Biochemist: The target is Suppressor of organelle fusion 1 from Caenorhabditis elegans: MSHVSNSTDEVVRNYLAAKSMVTSLKAFDQESSFAKEANYQVDRCIDEMTDAIDKHDVDTLCAMWESWNARVFHSLDTEGIKQAQCYEASAYRLFLVRCVQKKNISKCNEFFRKMSSLTLNNPQWADWFAFPYNHHAKDTEPFRKYFDKTWIEIYYVSLHNFLSTSLANVSPSVIGTIVEGIARDPTGNDHVDFDEDLIDDFAVIAQCSAPVKRGHSKPSLRNLLKSLTSSKKPSPSTD

The starting minibinder is: MLTEQQQRNVQWLHYNFLFREGTAYLAQLLKAKNQPDTSDELRKEIEEEMEDTLGYQRENRKMMRYYYS

Predicted structure:
């Protein structure tokens, strides 16, 4: 059983209720309903994305990412935009892998024709032009991970979290239209705020630094994760 | 006293937190797995932990979907 207590969120809400903090309770409930709706819409978006990949539908796939870029990702900081670009590139690579697995090379060619502004003269895509004709791609870098079931599952779990978090700063009216994919005019971003909202990047960092509880049955793993969270240096460690 | 809908919302928040935590943990495990100095023995331990964590994430998403309404 993973629950020592019912939940921290239940405790917090009960505390607010016990102290008769009515305004805070209303805010808590409103924000939780908003987060639920955002997550539900992200579920729908990811289902539509995986369906487009399975159907070799480059137009739908690209339109979904254009919608997210225009309506959501423009408000992210530099690192968030870079992450969004990595998720998008990985989605297109999964599209190419699926096309090859189903022997639909013509759809790979369609992708490269339609996406030439992204892929031409781009070192990140250089290896991918020959990918559909590479009989050893499944075992060769940089393609191998896109055939790995575990990596693909982590990608989708991570994407879900990224999209849900990115919606945190978006108007509720925008959320309702993202899956329908047709809100061609962005609502205009009114989140001009010098507040500590970017300090809430701390929630993202805390995600990376806090979640060791269920996985640390062995000291070497704990020590390695500590090393990873504290360093970006490639120096080998005796640990 | 929580209404039924309030209780469902609180349960959703709980599983959403677990899902976010587990996702960050998976990112750390993947990064650790790919470090050049990770031994083959440690790499296997990391892979087992990734599989276990993905199992938890599948359950967390199932519970979040249950509590959407």
């Amino acid at each position: 059983m993973s629950h020592v207590s019912n939940s921290t969120d239940e405790v917090v809400r009960n505390y607010l209720a016990a102290k008769s903090m009515v305004t805070s309770l209303k805010a808590f409930d409103q924000e939780s309903s908003f987060a639920k709706e955002a997550n539900y819409q992200v579920d729908r978006c990811i289902d539509e994305m995986t369906d487009a990949i399975d159907k070799h539908d480059v137009d739908t796939l690209c339109a979904m990412w254009e919608s997210w870029n225009a309506r959501v990702f423009h408000s992210l900081d530099t690192e968030g935009i870079k992450q969004a670009q990595c998720y998008e590139a990985s989605a297109y690579r999964l599209f190419l892998v699926r096309c090859v697995q189903k022997k639909n090379i013509s759809k790979c060619n369609e992708f490269f024709r339609k996406m030439s502004s992204l892929t031409l003269n781009n070192p990140q895509w250089a290896d991918w032009f020959a990918f559909p004709y590479n009989h050893h791609a499944k075992d060769t870098e940089p393609f191998r991970k896109y055939f790995d079931k575990t990596w693909i599952e982590i990608y989708y779990v991570s994407l879900h979290n990224f999209l849900s978090t990115s919606l945190a700063n978006v108007s509720p009216s925008v959320i309702g239209t993202i899956v329908e994919g047709i809100a061609r005019d962005p609502t205009g971003n009114d989140h001009v705020d010098f507040d500590e909202d970017l300090i809430d990047d701390f929630a993202v960092i805390a995600q990376c630094s806090a979640p060791v509880k269920r996985g640390h049955s062995k000291p070497s793993l704990r020590n390695l994760l500590k090393s990873l969270t504290s360093s970006k240096k490639p120096s080998p460690s005796t640990d | 006293m929580l209404t039924e809908q309030q209780q469902r919302n609180v349960q959703w928040l709980h599983y959403n937190f677990l899902f976010r935590e587990g996702t960050a943990y998976l990112a750390q495990l993947l990064k650790a797995k790919n470090q050049p100095d990770t031994s083959d023995e440690l790499r296997k331990e990391i892979e087992e932990e990734m599989e276990d964590t993905l199992g938890y994430q599948r359950e967390n998403r199932k519970m979040m979907r249950y509590y959407y309404s």

Structural biologist: All the structures and binding effects we discuss are computed, not measured.

Biochemist: In the binder, Leu2 rests against target Glu10 and Arg13, Gln11 has no steady partner, and Leu29 meets target Leu225. Does L2D+Q11H+L29Y make it a weaker binder?

Structural biologist: Yes, far weaker by prediction, with no reliable bound arrangement. Aspartate might repel target Glu10, or tyrosine crowd Leu225, but the effects can't be separated. The starting design remains the parent sequence.

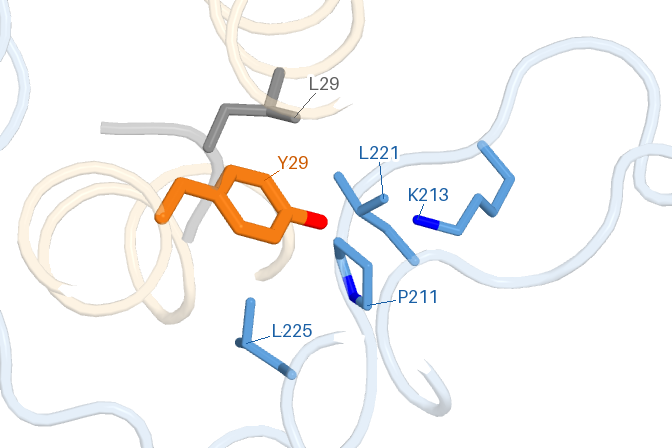
L29Y near target Leu221 and Leu225, with the old side chain gray, the new one orange and target residues blue. The close-ups each come from a single predicted structure, whose polar contacts are dashed; some don't hold up in repeat predictions, and the text doesn't count them.

Biochemist: Binder Val10 contacts target Asp9 and Glu10, Glu21 has no regular contact, and Gln28 grazes target Leu225 and Thr229. Would V10I+E21A+Q28E make the binder better?

Structural biologist: Probably not; it looks worse. The new side chains only brush the target, and the binder shifts, taking Leu2 and Gln6 off target Arg13 and Trp12 off target Ala35. That lost packing may outweigh new backbone hydrogen bonds elsewhere.

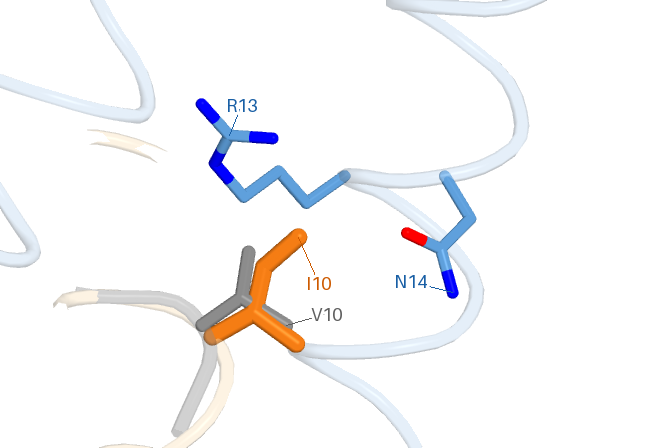
V10I near target Arg13 and Asn14, with the old binder overlaid on the new pose.

Biochemist: Binder Ala24 just reaches target Cys208. What is the expected effect of A24Q on binding?

Structural biologist: Essentially none is expected. Glutamine hydrogen-bonds to target Ser209, but the binder moves and its Asn9 loses a hydrogen bond to target Lys36. Gains and losses may cancel, and the parent sequence stays.

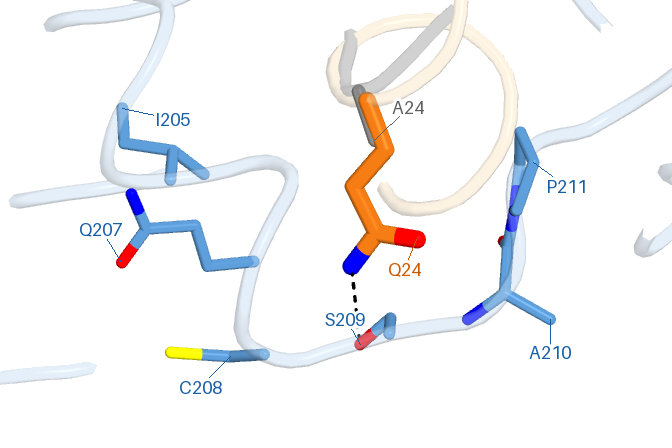
A24Q beside target Cys208 and Ser209.

Biochemist: Binder Leu13 touches target Asp9, Phe28 and Ser32, and Gln28 skims Leu225 and Thr229. Binder Tyr68 lies against target Tyr40 and hydrogen-bonds with Lys36, Asn39 and Asp43. Does L13F+Q28L+Y68H improve binding?

Structural biologist: No, it is predicted to bind worse. In a shifted pose, Leu28 settles against target Leu225 and Thr229, but Phe13 lacks the Phe28 contact. His68 gains a hydrogen bond to target Glu37 while losing Asn39 and Asp43. Either loss could contribute, though neither is isolated.

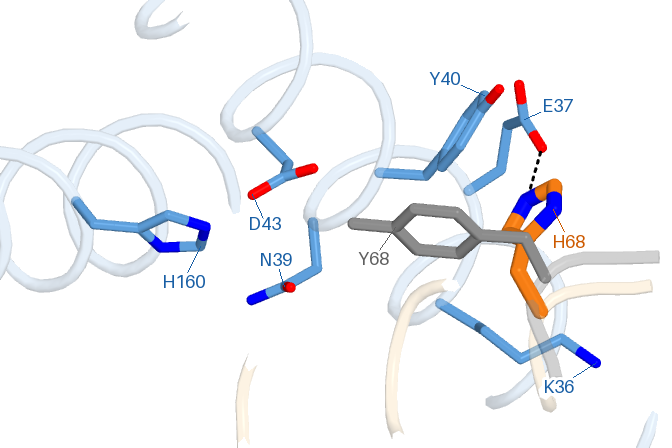
Y68H among target Lys36, Glu37, Tyr40 and Asp43.

Biochemist: Binder Glu21 and Asn60 lack stable partners, while Arg61, on the second helix, forms a salt bridge with target Asp43. Does E21L+N60E+R61N weaken binding?

Structural biologist: Yes, the prediction is much weaker, and the binder can't be placed with confidence. Removing a positive charge and adding a negative one next door may be unfavorable near target Asp43.

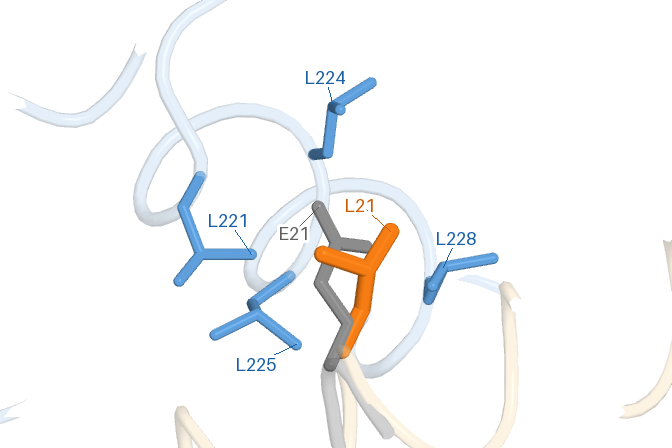
E21L near target Leu224, Leu225 and Leu228, with the old binder superimposed on the new pose.

Biochemist: Binder Val10 sits against target Asp9 and Glu10, Gln57 brushes Val157, and Arg61 pairs with Asp43. Would V10H+Q57I+R61S make a better binder?

Structural biologist: Probably not; it looks far worse. No trustworthy complex emerges, so contacts can't explain it. Arg61 is again replaced alongside other residues, which doesn't establish it as the cause.

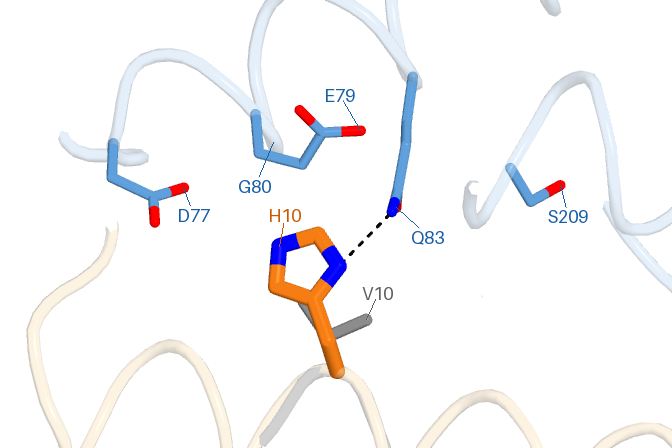
V10H near target Asp77, Glu79 and Gln83, with the old binder overlaid on the new pose.

Biochemist: Binder Ala27, in the first helix, and Asp37, in the loop, make no lasting contact, while Arg61 has its bridge to target Asp43. What should I expect from A27H+D37E+R61Q?

Structural biologist: It is expected to enhance binding, and this design becomes the parent sequence. His27 packs against target Ser158 and hydrogen-bonds to it. Binder Glu37 only grazes Leu228, and Gln61 lightly touches Asp43, Val157 and His160. Histidine reaching a hydroxyl that alanine cannot is a plausible reason, though not isolated. The Arg61 salt bridge is evidently dispensable here.

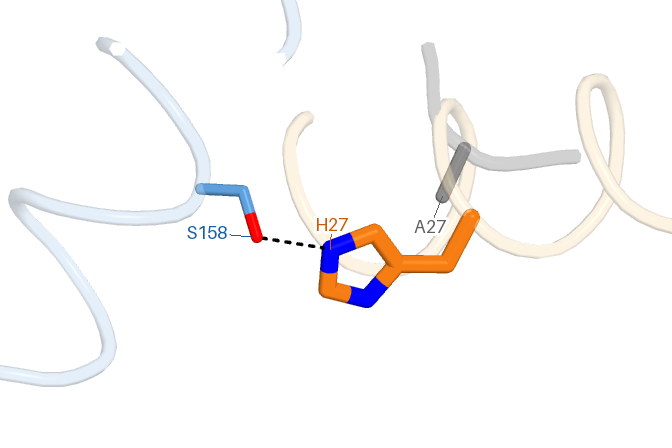
A27H beside target Ser158.

Biochemist: Binder Asn16 skims target Asn39, Thr23 nestles against Val157, Ser158 and Asn161, and Tyr67 just reaches Lys36. Does N16L+T23F+Y67P bind the target better?

Structural biologist: No, modelled binding is far worse, with no dependable pose. Phenylalanine may be too bulky for threonine's niche, and proline could disturb the end of the second helix.

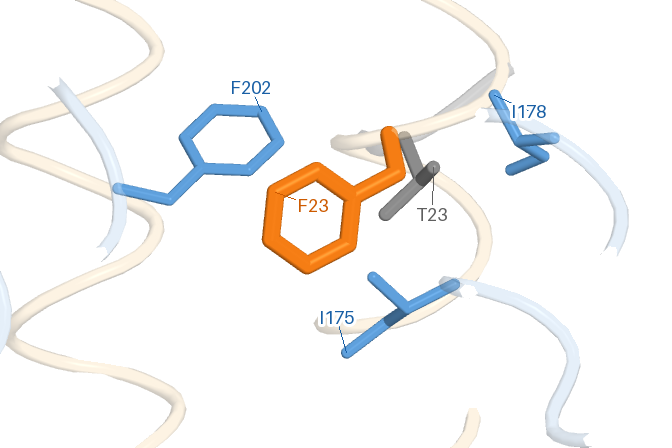
T23F near target Ile175, Ile178 and Phe202, with the old binder superimposed on the new pose.

Biochemist: Binder Trp12 lies across target Ala35, Lys36 and Asn39, while Tyr68 engages Lys36, Asn39, Tyr40 and Asp43. Does W12F+Y68G make a weaker binder?

Structural biologist: No, predicted binding is about unchanged, and the parent sequence stays. Phe12 keeps tryptophan's partners, while Gly68 retains only a faint touch on Lys36. The binder shifts, bringing its Gln6 to target Asp29 and Val10 to Phe28. Either the tyrosine matters less than its contacts suggest, or the rearrangement compensates.

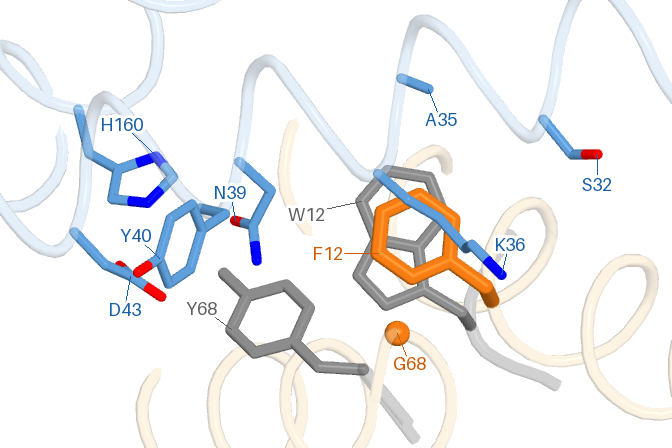
W12F+Y68G with target Ala35, Lys36, Asn39, Tyr40 and Asp43.

Biochemist: Binder Asn16 makes only glancing contact with target Asn39. Would N16R make the binder better?

Structural biologist: Probably, yes, though slightly. Arg16 forms a salt bridge with target Glu180, hydrogen-bonds to Asn161 and leans on Val179. Its length and positive charge seem to suit that patch. The pose also adjusts, putting binder Gln6 and Asn9 against target Phe28. N16R joins the parent sequence.

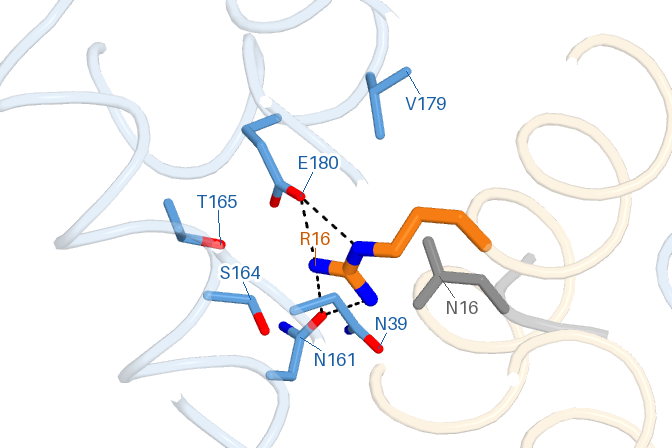
N16R among target Asn161, Val179 and Glu180.

Biochemist: Binder Trp12 covers target Ala35, Lys36 and Asn39; Glu45 brushes Lys218, Ser220 and Leu221; and Ile46 rests on Leu221. What is the expected effect of W12F+E45L+I46V?

Structural biologist: No real change is expected, so it isn't carried forward. Phe12 again holds the same partners, suggesting a smaller ring suffices. Leu45 and Val46 only skim target Leu221 and Leu225, respectively. The binder moves, and Leu2's new contacts with target Tyr15 and Lys19 may offset Arg16 leaving Asn161 and Val179.

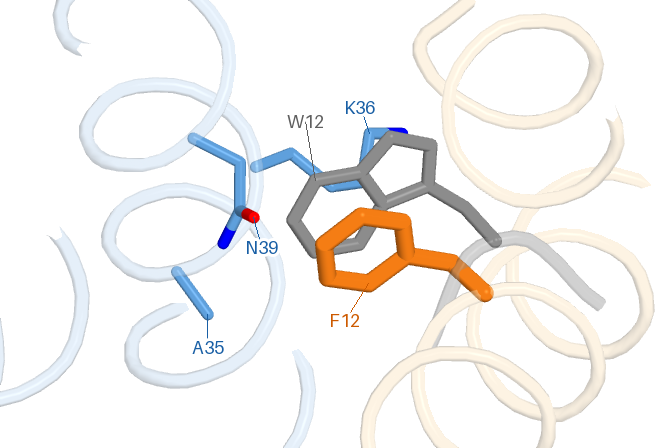
W12F beside target Ala35, Lys36 and Asn39.

Biochemist: On the binder's second helix, Glu49 contacts target Leu221, and Met50 contacts Thr150 and Ile154. Does E49D+M50I improve binding?

Structural biologist: Yes, computed binding goes up slightly, and both substitutions enter the parent sequence. Asp49 still meets Leu221, while Ile50 touches methionine's partners only lightly. A shift brings binder Leu30 onto target Ile154, which may help, but the substituted residues' own contacts don't explain the gain.

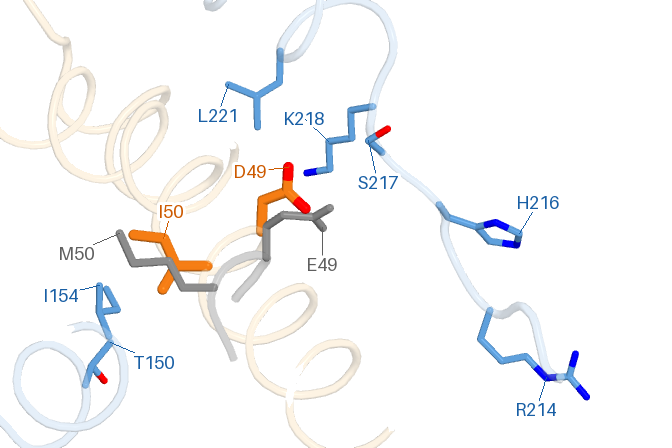
E49D+M50I with target Thr150, Ile154 and Leu221.

Biochemist: Binder Arg16 engages target Asn161, Val179 and Glu180. Does R16Q make this a weaker binder?

Structural biologist: Yes, it is predicted to be weaker. Gln16 finds no steady partner, and as the pose changes, binder Leu13 leaves target Ile175 and Arg20 loses its hydrogen bond to the Val179 backbone. Glutamine, like asparagine, is neutral and shorter than arginine, so charge, reach or both probably matter. Arg16 stays.

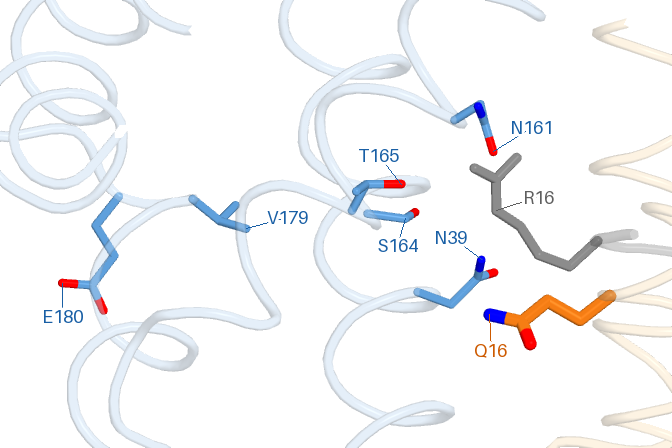
R16Q near target Asn161, Val179 and Glu180.

Biochemist: Binder Trp12 still spans target Ala35, Lys36 and Asn39. Would W12V make the binder better?

Structural biologist: Probably not; it looks worse. Val12 reaches only Lys36, and binder Gln6 and Asn9 slide off target Phe28. A short, branched side chain apparently can't cover the helix surface that either aromatic ring can.

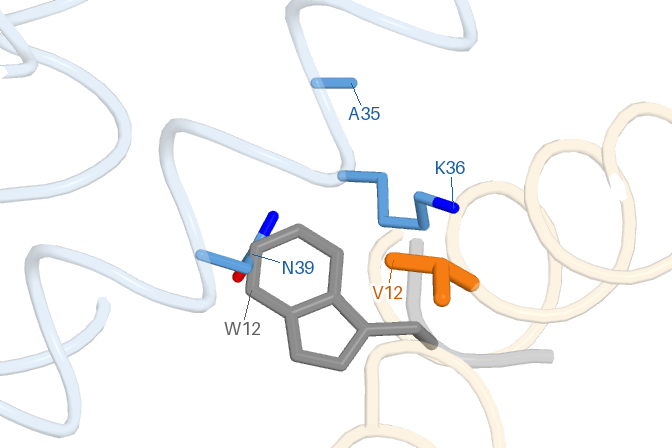
W12V beside target Ala35, Lys36 and Asn39.

Biochemist: Binder His14 now has no consistent partner, Glu45 grazes target Lys218 and Leu221, and Tyr67 brushes Lys36. What is the expected effect of H14L+E45L+Y67Q?

Structural biologist: It is expected to diminish binding greatly, leaving no credible pose. Those sparse contacts don't explain why. E45L appeared earlier in a design that fared no worse than its parent sequence, which hints at the other substitutions or the combination.

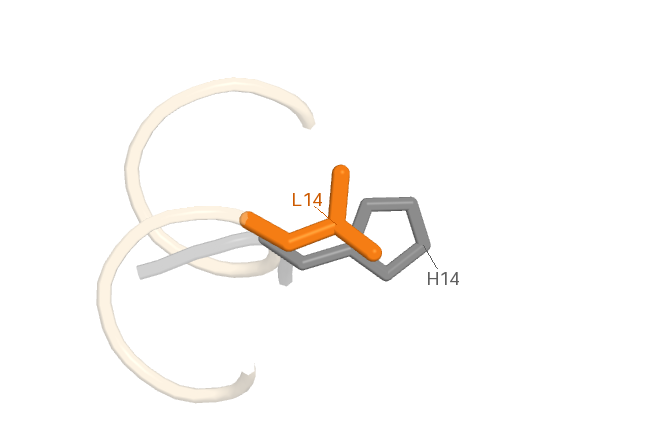
H14L with the old binder overlaid on the new pose and no target residue close enough to draw.

Biochemist: Which design is best overall?

Structural biologist: The one carrying N16R+A27H+D37E+E49D+M50I+R61Q, which has a confidently modelled interface and is predicted to bind far better than the start: MLTEQQQRNVQWLHYRFLFREGTAYLHQLLKAKNQPETSDELRKEIEEDIEDTLGYQRENQKMMRYYYS

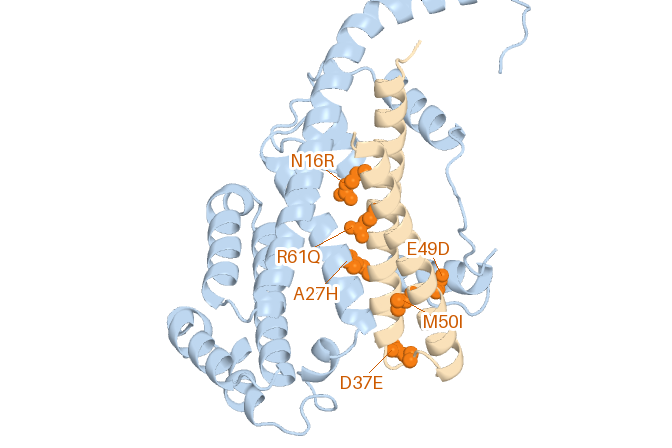
The final complex, with the target pale blue, the binder pale orange and side chains that differ from the start as orange spheres.

Biochemist: So what does this target want from a binder?

Structural biologist: The predictions favor a first helix with an aromatic ring at position 12, over target Ala35, Lys36 and Asn39, and a long, positive side chain at 16, reaching Glu180. Single substitutions support both. Histidine at 27, bonding to target Ser158, also looks useful, though it arrived with other changes, as did the modestly favorable Asp49 and Ile50.

Other preferences rest mainly on modelled contacts. Binder Val10 and Leu13 offer nonpolar surface to target Phe28, Phe19 and the compact Thr23 meet Val157, and leucines 29, 30, 42 and 54 cover target Ile154, Leu224 and Leu225. On the second helix, Arg58 and Arg65 pair with target Glu153 and Asp43, whereas Arg61 and Tyr68 can be replaced in some combinations.

The predictions disfavor valine at binder position 12 and a shorter, neutral amide at 16. Bulky rings at 23 or 29, proline at 67 and replacements for Val10 also deserve caution, although each appears only alongside other substitutions.